# An antibody Fv against a clostridial GNAT family acetyltransferase

A methionine sits on a short loop near the N-terminus of our target, a GNAT family acetyltransferase from Clostridia, with lysine-bearing helical stretches on either side. The binder is an antibody Fv, numbered sequentially along each chain.

Target sequence: MIDIKDVMPISFLKKEPFTGSYQGMRYRMEKSEIPLAENSEEKKIVLKICIWPQPFCFDKTDETKKTWETFEFSPEGLTQAVNWLNIKYKDEKERWTRD

Starting Fv: VH: EVQLVESGGGLVKPGGSLRLSCAASGFNFELYAMHWVRQTPEKRLEWVATIYPFLGSTYFPDSVKGRFTISRDNAKNSLYLQMNSLRAEDTAVYYCARKLGDYFSLSGDIMEVWGQGTTVTVSS VL: DIVMTQTPLSLSVTPGQPASISCKSSQRLLDDLGDNYLNWYLQKPGQSPQLLIYYGSDRASGVPDRFSGSGSGTDFTLKISRVEAEDVGVYYCMQTLQYPFTFGGGTKVEIK

Here is the predicted structure of the unmutated complex.
Amino acid sequence: MIDIKDVMPISFLKKEPFTGSYQGMRYRMEKSEIPLAENSEEKKIVLKICIWPQPFCFDKTDETKKTWETFEFSPEGLTQAVNWLNIKYKDEKERWTRD
Amino acid sequence: EVQLVESGGGLVKPGGSLRLSCAASGFNFELYAMHWVRQTPEKRLEWVATIYPFLGSTYFPDSVKGRFTISRDNAKNSLYLQMNSLRAEDTAVYYCARKLGDYFSLSGDIMEVWGQGTTVTVSS
Amino acid sequence: DIVMTQTPLSLSVTPGQPASISCKSSQRLLDDLGDNYLNWYLQKPGQSPQLLIYYGSDRASGVPDRFSGSGSGTDFTLKISRVEAEDVGVYYCMQTLQYPFTFGGGTKVEIK
Repeated sequence: MIDIKDVMPISFLKKEPFTGSYQGMRYRMEKSEIPLAENSEEKKIVLKICIWPQPFCFDKTDETKKTWETFEFSPEGLTQAVNWLNIKYKDEKERWTRD
Repeated sequence: EVQLVESGGGLVKPGGSLRLSCAASGFNFELYAMHWVRQTPEKRLEWVATIYPFLGSTYFPDSVKGRFTISRDNAKNSLYLQMNSLRAEDTAVYYCARKLGDYFSLSGDIMEVWGQGTTVTVSS
Repeated sequence: DIVMTQTPLSLSVTPGQPASISCKSSQRLLDDLGDNYLNWYLQKPGQSPQLLIYYGSDRASGVPDRFSGSGSGTDFTLKISRVEAEDVGVYYCMQTLQYPFTFGGGTKVEIK
């Protein structure tokens, strides 16, 4: 299981993305923006997560192999993201054990 | 009381090496990002290194990258700066500093608590 | 690298009078969360730097309310409403928005 201490803290993510892996599942965490409301010029900062199967890095992986999710940009949102990573790992186990 | 105490400074010749220590007390050291900052004889402040807790990611300015290493020992509540290939421009008072807020805080890299400093002189 | 420029280089102030120190950055320090990554430090004679202000305007614990920070983006000001003898020292601004973290050159405050 991925523990909260296995990823970089929210204060790090204010500046830089973090890329990690767990037994064939690779993931990227980053600060991102989404519109506050549909067609709004105002934006909300979120924690954006991408997961994809090994063996390639984020930039070399086909976009169709990537799964994306968003969370609140806060310590609580980071905890929820780690929980989501663990759920996705368990629920899609066959995805991580192949090329 | 939160305290940081640097040690290990001294006189060293160019090309030499020196290891600085920072003893921490009064807080849960393993949860905090830690920094080294130096003050030149001209009184300019320069950031030197950062280390994050747990994964231990490290950061350096180009002026010391490849020559300096930052590390921590949570069991000893100690932060270290290994300085190699020292140059005259590395002469400074070296401070360790603790980030405001622990691993679980939203706060950015604000250097809240500083030690008293240890002097490094690099001279022929 | 983000260059931090402080003015003036020194101030000589009569006790009880106000003082104002400017810090200008070569790039905006305001992030998308609304935080200005600008900190102010005081280094009293013979001491290490101590945090006065963070995020441009938030006073650190134990800092008297005669110290106030203002500004946003690239232009920041530290004000001392009534300078006291214990306020003597060198004041530094610092940005921590991006690596490398950089300091201003300092402003020396003295009592007349």

That methionine, Met8, faces CDR-H2, while CDR-H3 and the light chain meet target Lys14 and Lys15. All structures and outcomes here are computational predictions assessed at the interface, not measurements. Each candidate is compared with the parent, meaning the best design so far.

## CDR-H3 and the target's Met8–Phe12 surface

Against the parent, heavy-chain p.Ser107Asn is predicted to make a poorer binder. The serine only grazes target Ser11 and Lys14. The candidate cannot be placed reliably on the target, so we have no contacts to explain the loss, and the serine stays.

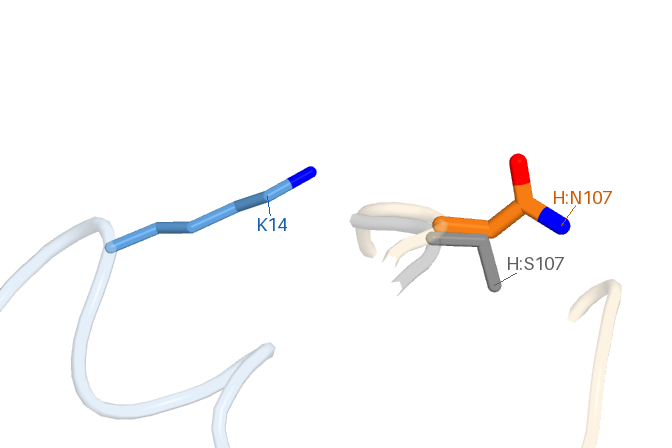
Heavy-chain p.Ser107Asn beside target Lys14, with the old side chain gray, the new one orange and the target blue. Only one of the repeated predictions is pictured each time, with dashes for its possible hydrogen bonds; the description keeps to bonds found in a majority of the models.

With heavy-chain p.Ser105Arg and p.Asp109Gln together, predicted binding deteriorates sharply. In the parent, Ser105 brushes target Ser11 and Pro75, and Asp109 forms a salt bridge with target Lys15. Removing an acid and adding a base near target lysines is plausibly unfavorable, but the new pose is uncertain and the two effects cannot be separated. Neither substitution is kept.

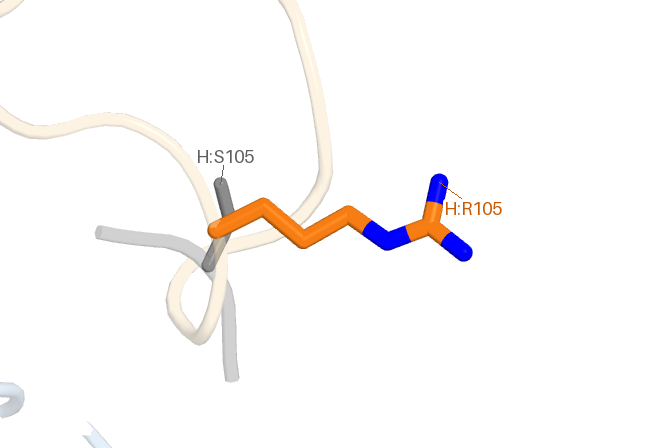
Heavy-chain p.Ser105Arg, with the candidate laid onto the parent's pose and no target residue near enough to draw.

The heavy-chain p.Tyr52Phe candidate is modelled as binding more strongly than the parent. Either ring rests against target Met8, Pro9 and Phe12, a nonpolar surface that can be covered without a hydroxyl. Elsewhere, heavy-chain Tyr59 loses target Phe12, and heavy-chain Leu106 loses its packing against target Ile10 and Lys14, so the contacts do not explain the gain. This candidate becomes the parent.

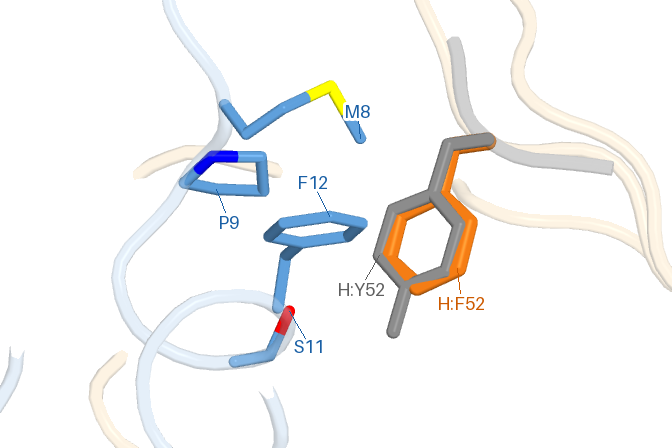
Heavy-chain p.Tyr52Phe with target Met8, Pro9, Ser11 and Phe12.

For heavy-chain p.Phe52Tyr with p.Ser57Lys, computed binding improves. The restored tyrosine keeps the same partners. Where Ser57 scarcely reached target Met8, Lys57 lies against Met8 and Phe12, probably using its long aliphatic stem, and heavy-chain Leu106 gains packing with target Ile10, Lys14 and Phe73. This new parent differs from the start only by Lys57, so the lysine accounts for its advantage over the start.

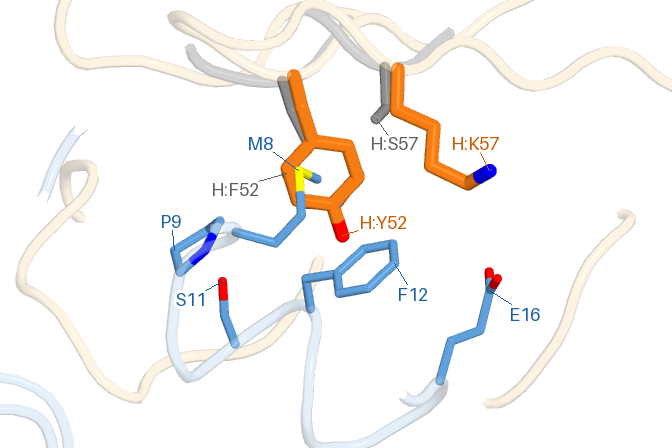
Heavy-chain p.Phe52Tyr and p.Ser57Lys with target Met8, Pro9, Ser11, Phe12 and Glu16.

## Along the target's Ile10–Lys15 helix

Once light-chain p.Leu97Ile is introduced, the predicted interaction is essentially unaltered. Both isomers just skim target Lys15 from CDR-L3, so moving the branch point apparently changes little that the target feels. The parent stands.

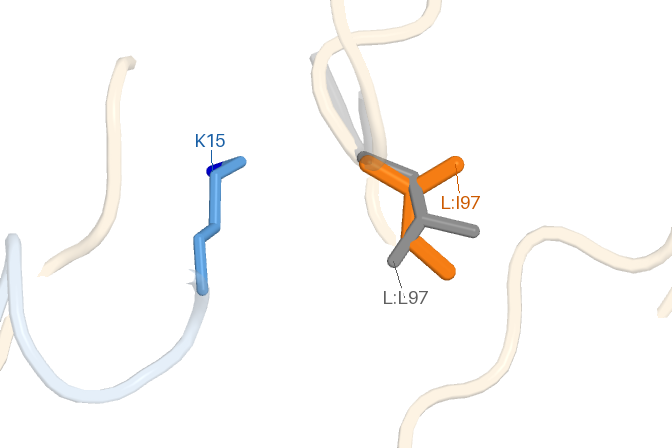
Light-chain p.Leu97Ile beside target Lys15.

Our model suggests that heavy-chain p.Lys57Tyr with p.Ser107His hinders recognition of the target. Tyr57 keeps target Met8 and Phe12 and adds Phe18, while His107 touches target Ser11 and Lys14 as lightly as serine did. The contacts offer no reason for the decline, and either substitution could be responsible. Both are dropped.

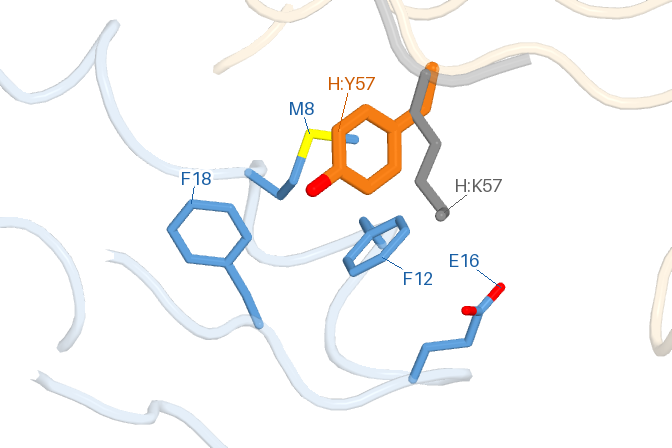
Heavy-chain p.Lys57Tyr with target Met8, Phe12, Glu16 and Phe18.

Against the present parent, heavy-chain p.Ser107Asn is predicted to leave binding about the same. Asparagine, like serine, makes only glancing contact with target Ser11 and Lys14, and it is not adopted. The same substitution fared worse in the starting design, so its effect seems to depend on the background.

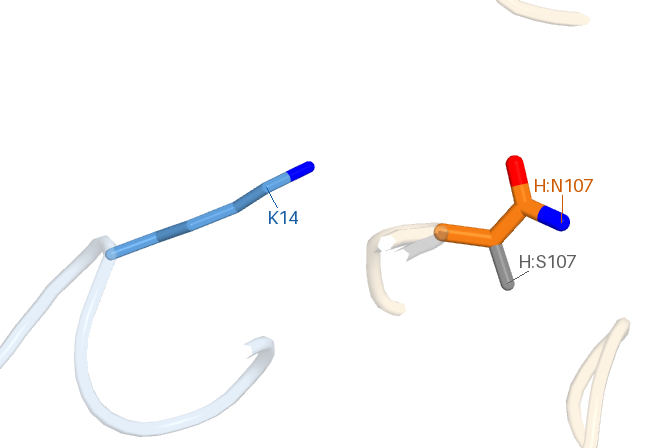
Heavy-chain p.Ser107Asn next to target Lys14.

With heavy-chain p.Ala33Gln and light-chain p.Leu97Ile, predicted binding improves over the parent. Ala33 in CDR-H1 has no persistent target contact, whereas the longer, polar glutamine just reaches target Ser11. Light-chain residue 97 still only skims target Lys15. Since Ile97 alone made no clear difference on this parent, the gain probably comes from Gln33, alone or in concert with it, though so faint a contact is a thin explanation. Both are carried forward.

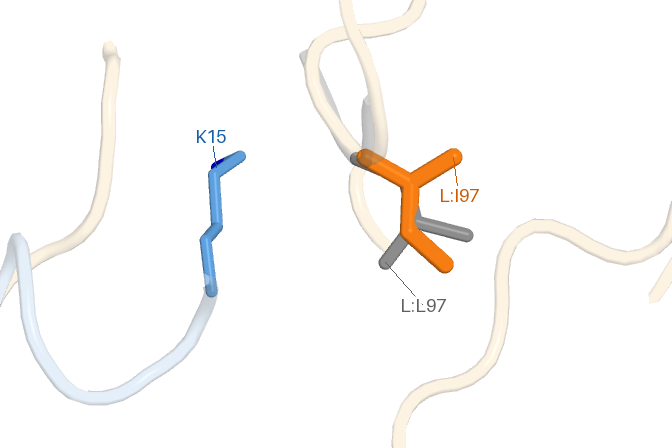
Light-chain p.Leu97Ile next to target Lys15.

## The target's Met8 loop and flanking lysines

The heavy-chain p.Leu55Gly candidate is modelled as binding far more weakly than the parent. Leu55 nestles against target Asp6, Val7, Met8 and Phe18, and glycine holds none of them. Heavy-chain Leu106 also loses packing with target Ile10, Lys14 and Phe73. Target Lys15 gains a hydrogen bond to the light-chain Ile97 backbone and contact with light-chain Phe101, but these apparently cannot repay uncovering a largely hydrophobic patch. The leucine stays.

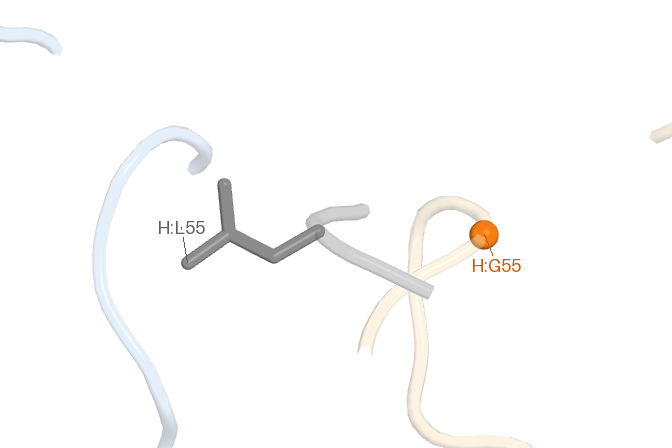
Heavy-chain p.Leu55Gly, with the parent laid onto the new pose and no target residue near enough to draw.

For heavy-chain p.Glu30Phe with p.Ser107Trp, computed binding deteriorates. Glu30 forms a salt bridge with target Lys5, whereas Phe30 finds no lasting partner. Trp107, for all its size, still only grazes target Ser11 and Lys14, and heavy-chain Leu106 loses target Phe73. The missing charge pair is a reasonable suspect, but the tryptophan may contribute. Neither is retained.

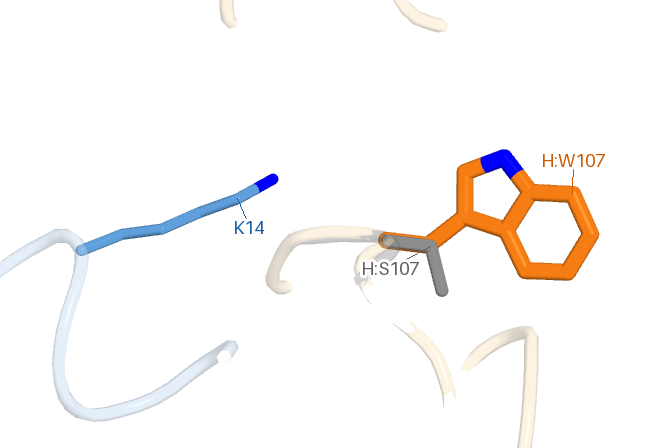
Heavy-chain p.Ser107Trp beside target Lys14.

Once heavy-chain p.Lys99Asp and light-chain p.Asp58Asn are introduced, the predicted interaction holds roughly steady. Heavy-chain residue 99 gives up a marginal contact with target Ser11, and light-chain residue 58 has no steady partner in either form. Light-chain Asp35 gains a salt bridge to target Lys14 and light-chain Tyr37 settles against target Lys15, while heavy-chain Leu106 loses packing with target Lys14 and Pro75. These shifts may cancel, and the parent is unchanged.

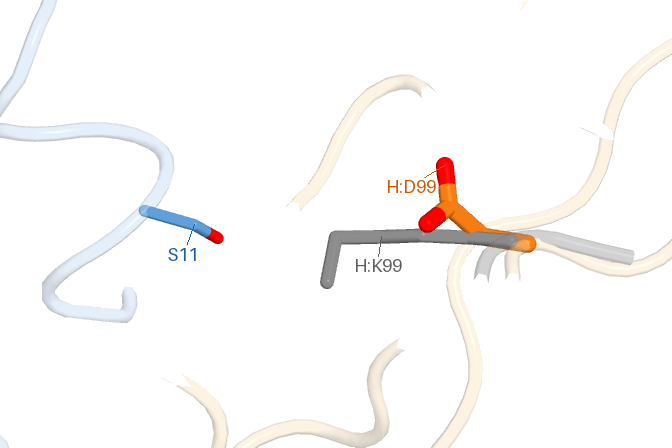
Heavy-chain p.Lys99Asp with target Ser11.

## The target's Phe73 patch and the CDR-H2 tip

Our model suggests that heavy-chain p.Leu106Tyr with light-chain p.Asp32Arg impairs recognition. Tyr106 keeps the leucine's contacts with target Ile10, Lys14, Phe73 and Pro75, including the backbone hydrogen bond to Lys14. Arg32 turns a like-charge encounter with target Glu33 into a salt bridge, but gives up the aspartate's bridge to target Lys31 and its packing against Lys31 and Ile45. That may be a poor exchange, or the larger ring may fit less comfortably. The pair is set aside.

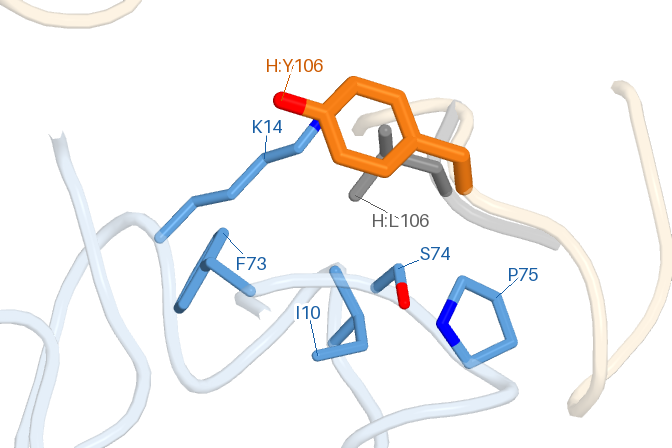
Heavy-chain p.Leu106Tyr with target Ile10, Lys14, Phe73, Ser74 and Pro75.

Against the parent, heavy-chain p.Leu55Phe is predicted to make a much poorer binder. The ring still meets target Asp6, Met8 and Phe18 but loses Val7, while heavy-chain Tyr103 picks up target Lys5. That is a modest change in contacts for so large a penalty. Taken with the glycine result, it suggests that this patch needs leucine's shape as well as its hydrophobicity. We keep Leu55.

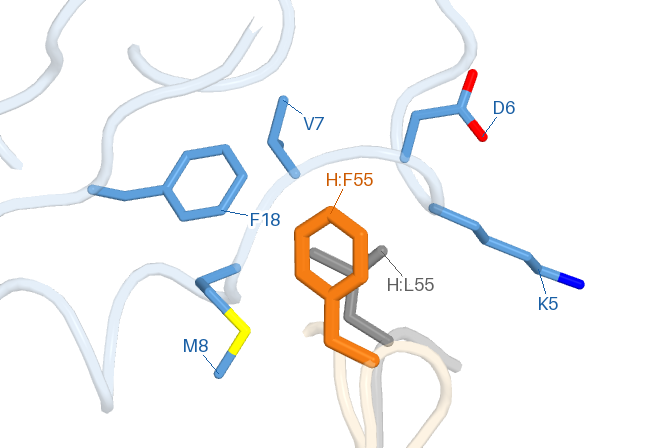
Heavy-chain p.Leu55Phe with target Lys5, Asp6, Val7, Met8 and Phe18.

The heavy-chain p.Phe54Tyr candidate is modelled as binding on par with the parent. Both rings lie against target Lys5, and the added hydroxyl finds no new partner, so the shared ring presumably supplies the contact. Phe54 remains.

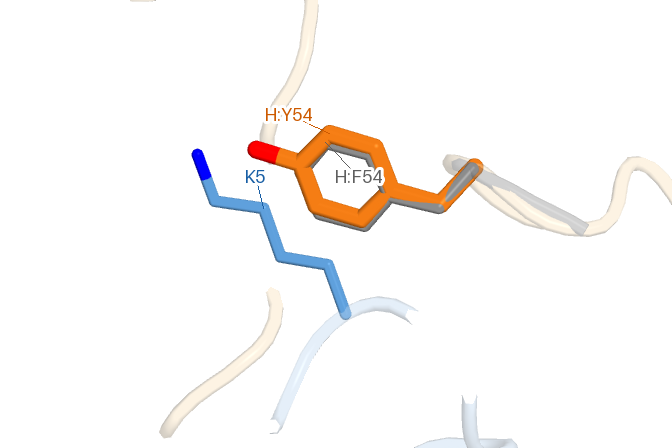
Heavy-chain p.Phe54Tyr beside target Lys5.

For heavy-chain p.Leu55Ser with p.Lys99Asp, computed binding falls steeply. Of the leucine's partners, the small, polar serine retains only a faint touch on target Met8, and Asp99 no longer reaches target Ser11. Light-chain Asp35 again bridges to target Lys14, light-chain Tyr37 trades its hydrogen bond to Lys14 for packing against target Lys15, and heavy-chain Leu106 loses target Phe73. Asp99 was tolerated in another pairing, so Ser55 is the likelier cause, although it is not tested alone. Neither goes forward.

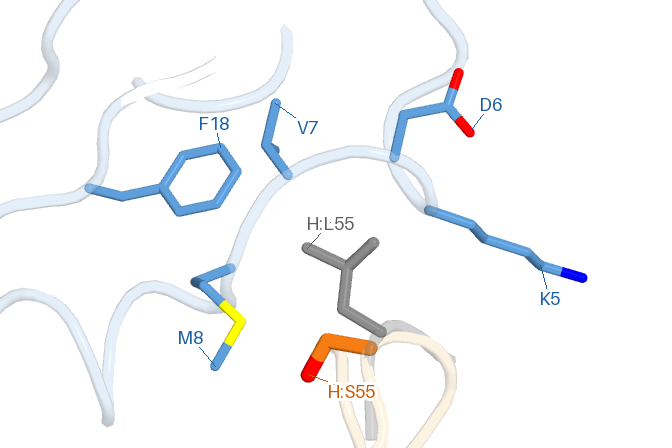
Heavy-chain p.Leu55Ser with target Lys5, Asp6, Val7, Met8 and Phe18.

Once heavy-chain p.Leu106Glu and p.Ser107Leu are introduced, the interaction is expected to stay much the same. Glu106 keeps target Pro75 and the backbone hydrogen bond to target Lys14, but sheds the packing against Ile10, Lys14 and Phe73. Leu107 brushes target Ser11 and Lys14 as serine did, and light-chain Tyr37 loses its hydrogen bond to Lys14. An acid near target lysines might compensate, but the contacts do not show why these losses are tolerated. The parent is retained.

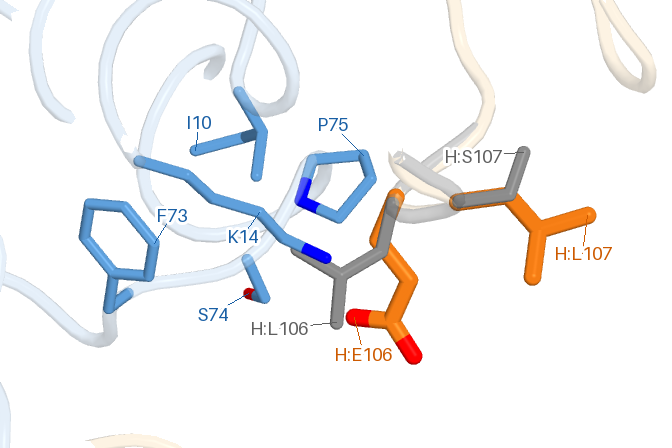
Heavy-chain p.Leu106Glu and p.Ser107Leu with target Ile10, Lys14, Phe73, Ser74 and Pro75.

## The whole interface

The best design overall carries heavy-chain p.Ala33Gln and p.Ser57Lys with light-chain p.Leu97Ile. It is predicted to bind far better than the start, and its interface is modelled with confidence.

Final Fv: VH: EVQLVESGGGLVKPGGSLRLSCAASGFNFELYQMHWVRQTPEKRLEWVATIYPFLGKTYFPDSVKGRFTISRDNAKNSLYLQMNSLRAEDTAVYYCARKLGDYFSLSGDIMEVWGQGTTVTVSS VL: DIVMTQTPLSLSVTPGQPASISCKSSQRLLDDLGDNYLNWYLQKPGQSPQLLIYYGSDRASGVPDRFSGSGSGTDFTLKISRVEAEDVGVYYCMQTIQYPFTFGGGTKVEIK

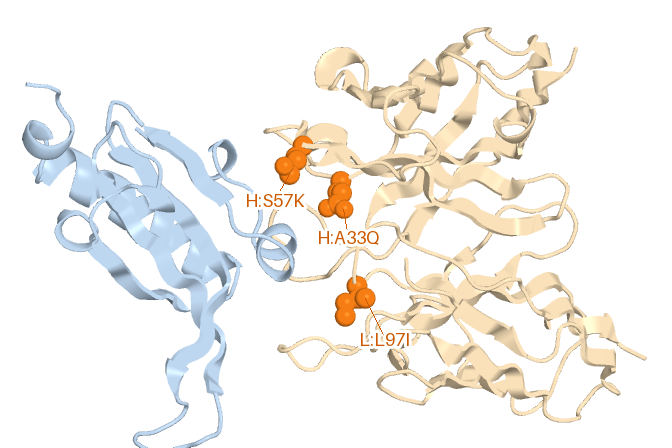
The final complex, with the target pale blue, the binder pale orange and the side chains that differ from the start as orange spheres.

The predictions favor a closely fitted nonpolar cover around target Met8: leucine at heavy-chain 55, an aromatic ring at 52, and lysine rather than serine at 57. Nearby, either phenylalanine or tyrosine serves at heavy-chain 54, and heavy-chain Tyr103, never varied, hydrogen-bonds to the backbone of target Ile4 and Val7. Glutamine is favored at heavy-chain 33, at least alongside light-chain Ile97.

They also favor keeping acids opposite the target's lysines: heavy-chain Glu30 for Lys5, heavy-chain Asp109 for Lys15 and light-chain Asp32 for Lys31, though each was replaced only as part of a pair. Target Lys14 hydrogen-bonds with light-chain Tyr37 and Tyr55 and with the backbone of heavy-chain 106, where the side chain appears more negotiable.

Above all, avoid shrinking heavy-chain Leu55 or replacing it with phenylalanine. Extra bulk at heavy-chain 107 appears in no improved candidate, and an added contact or salt bridge does not by itself mean better predicted binding.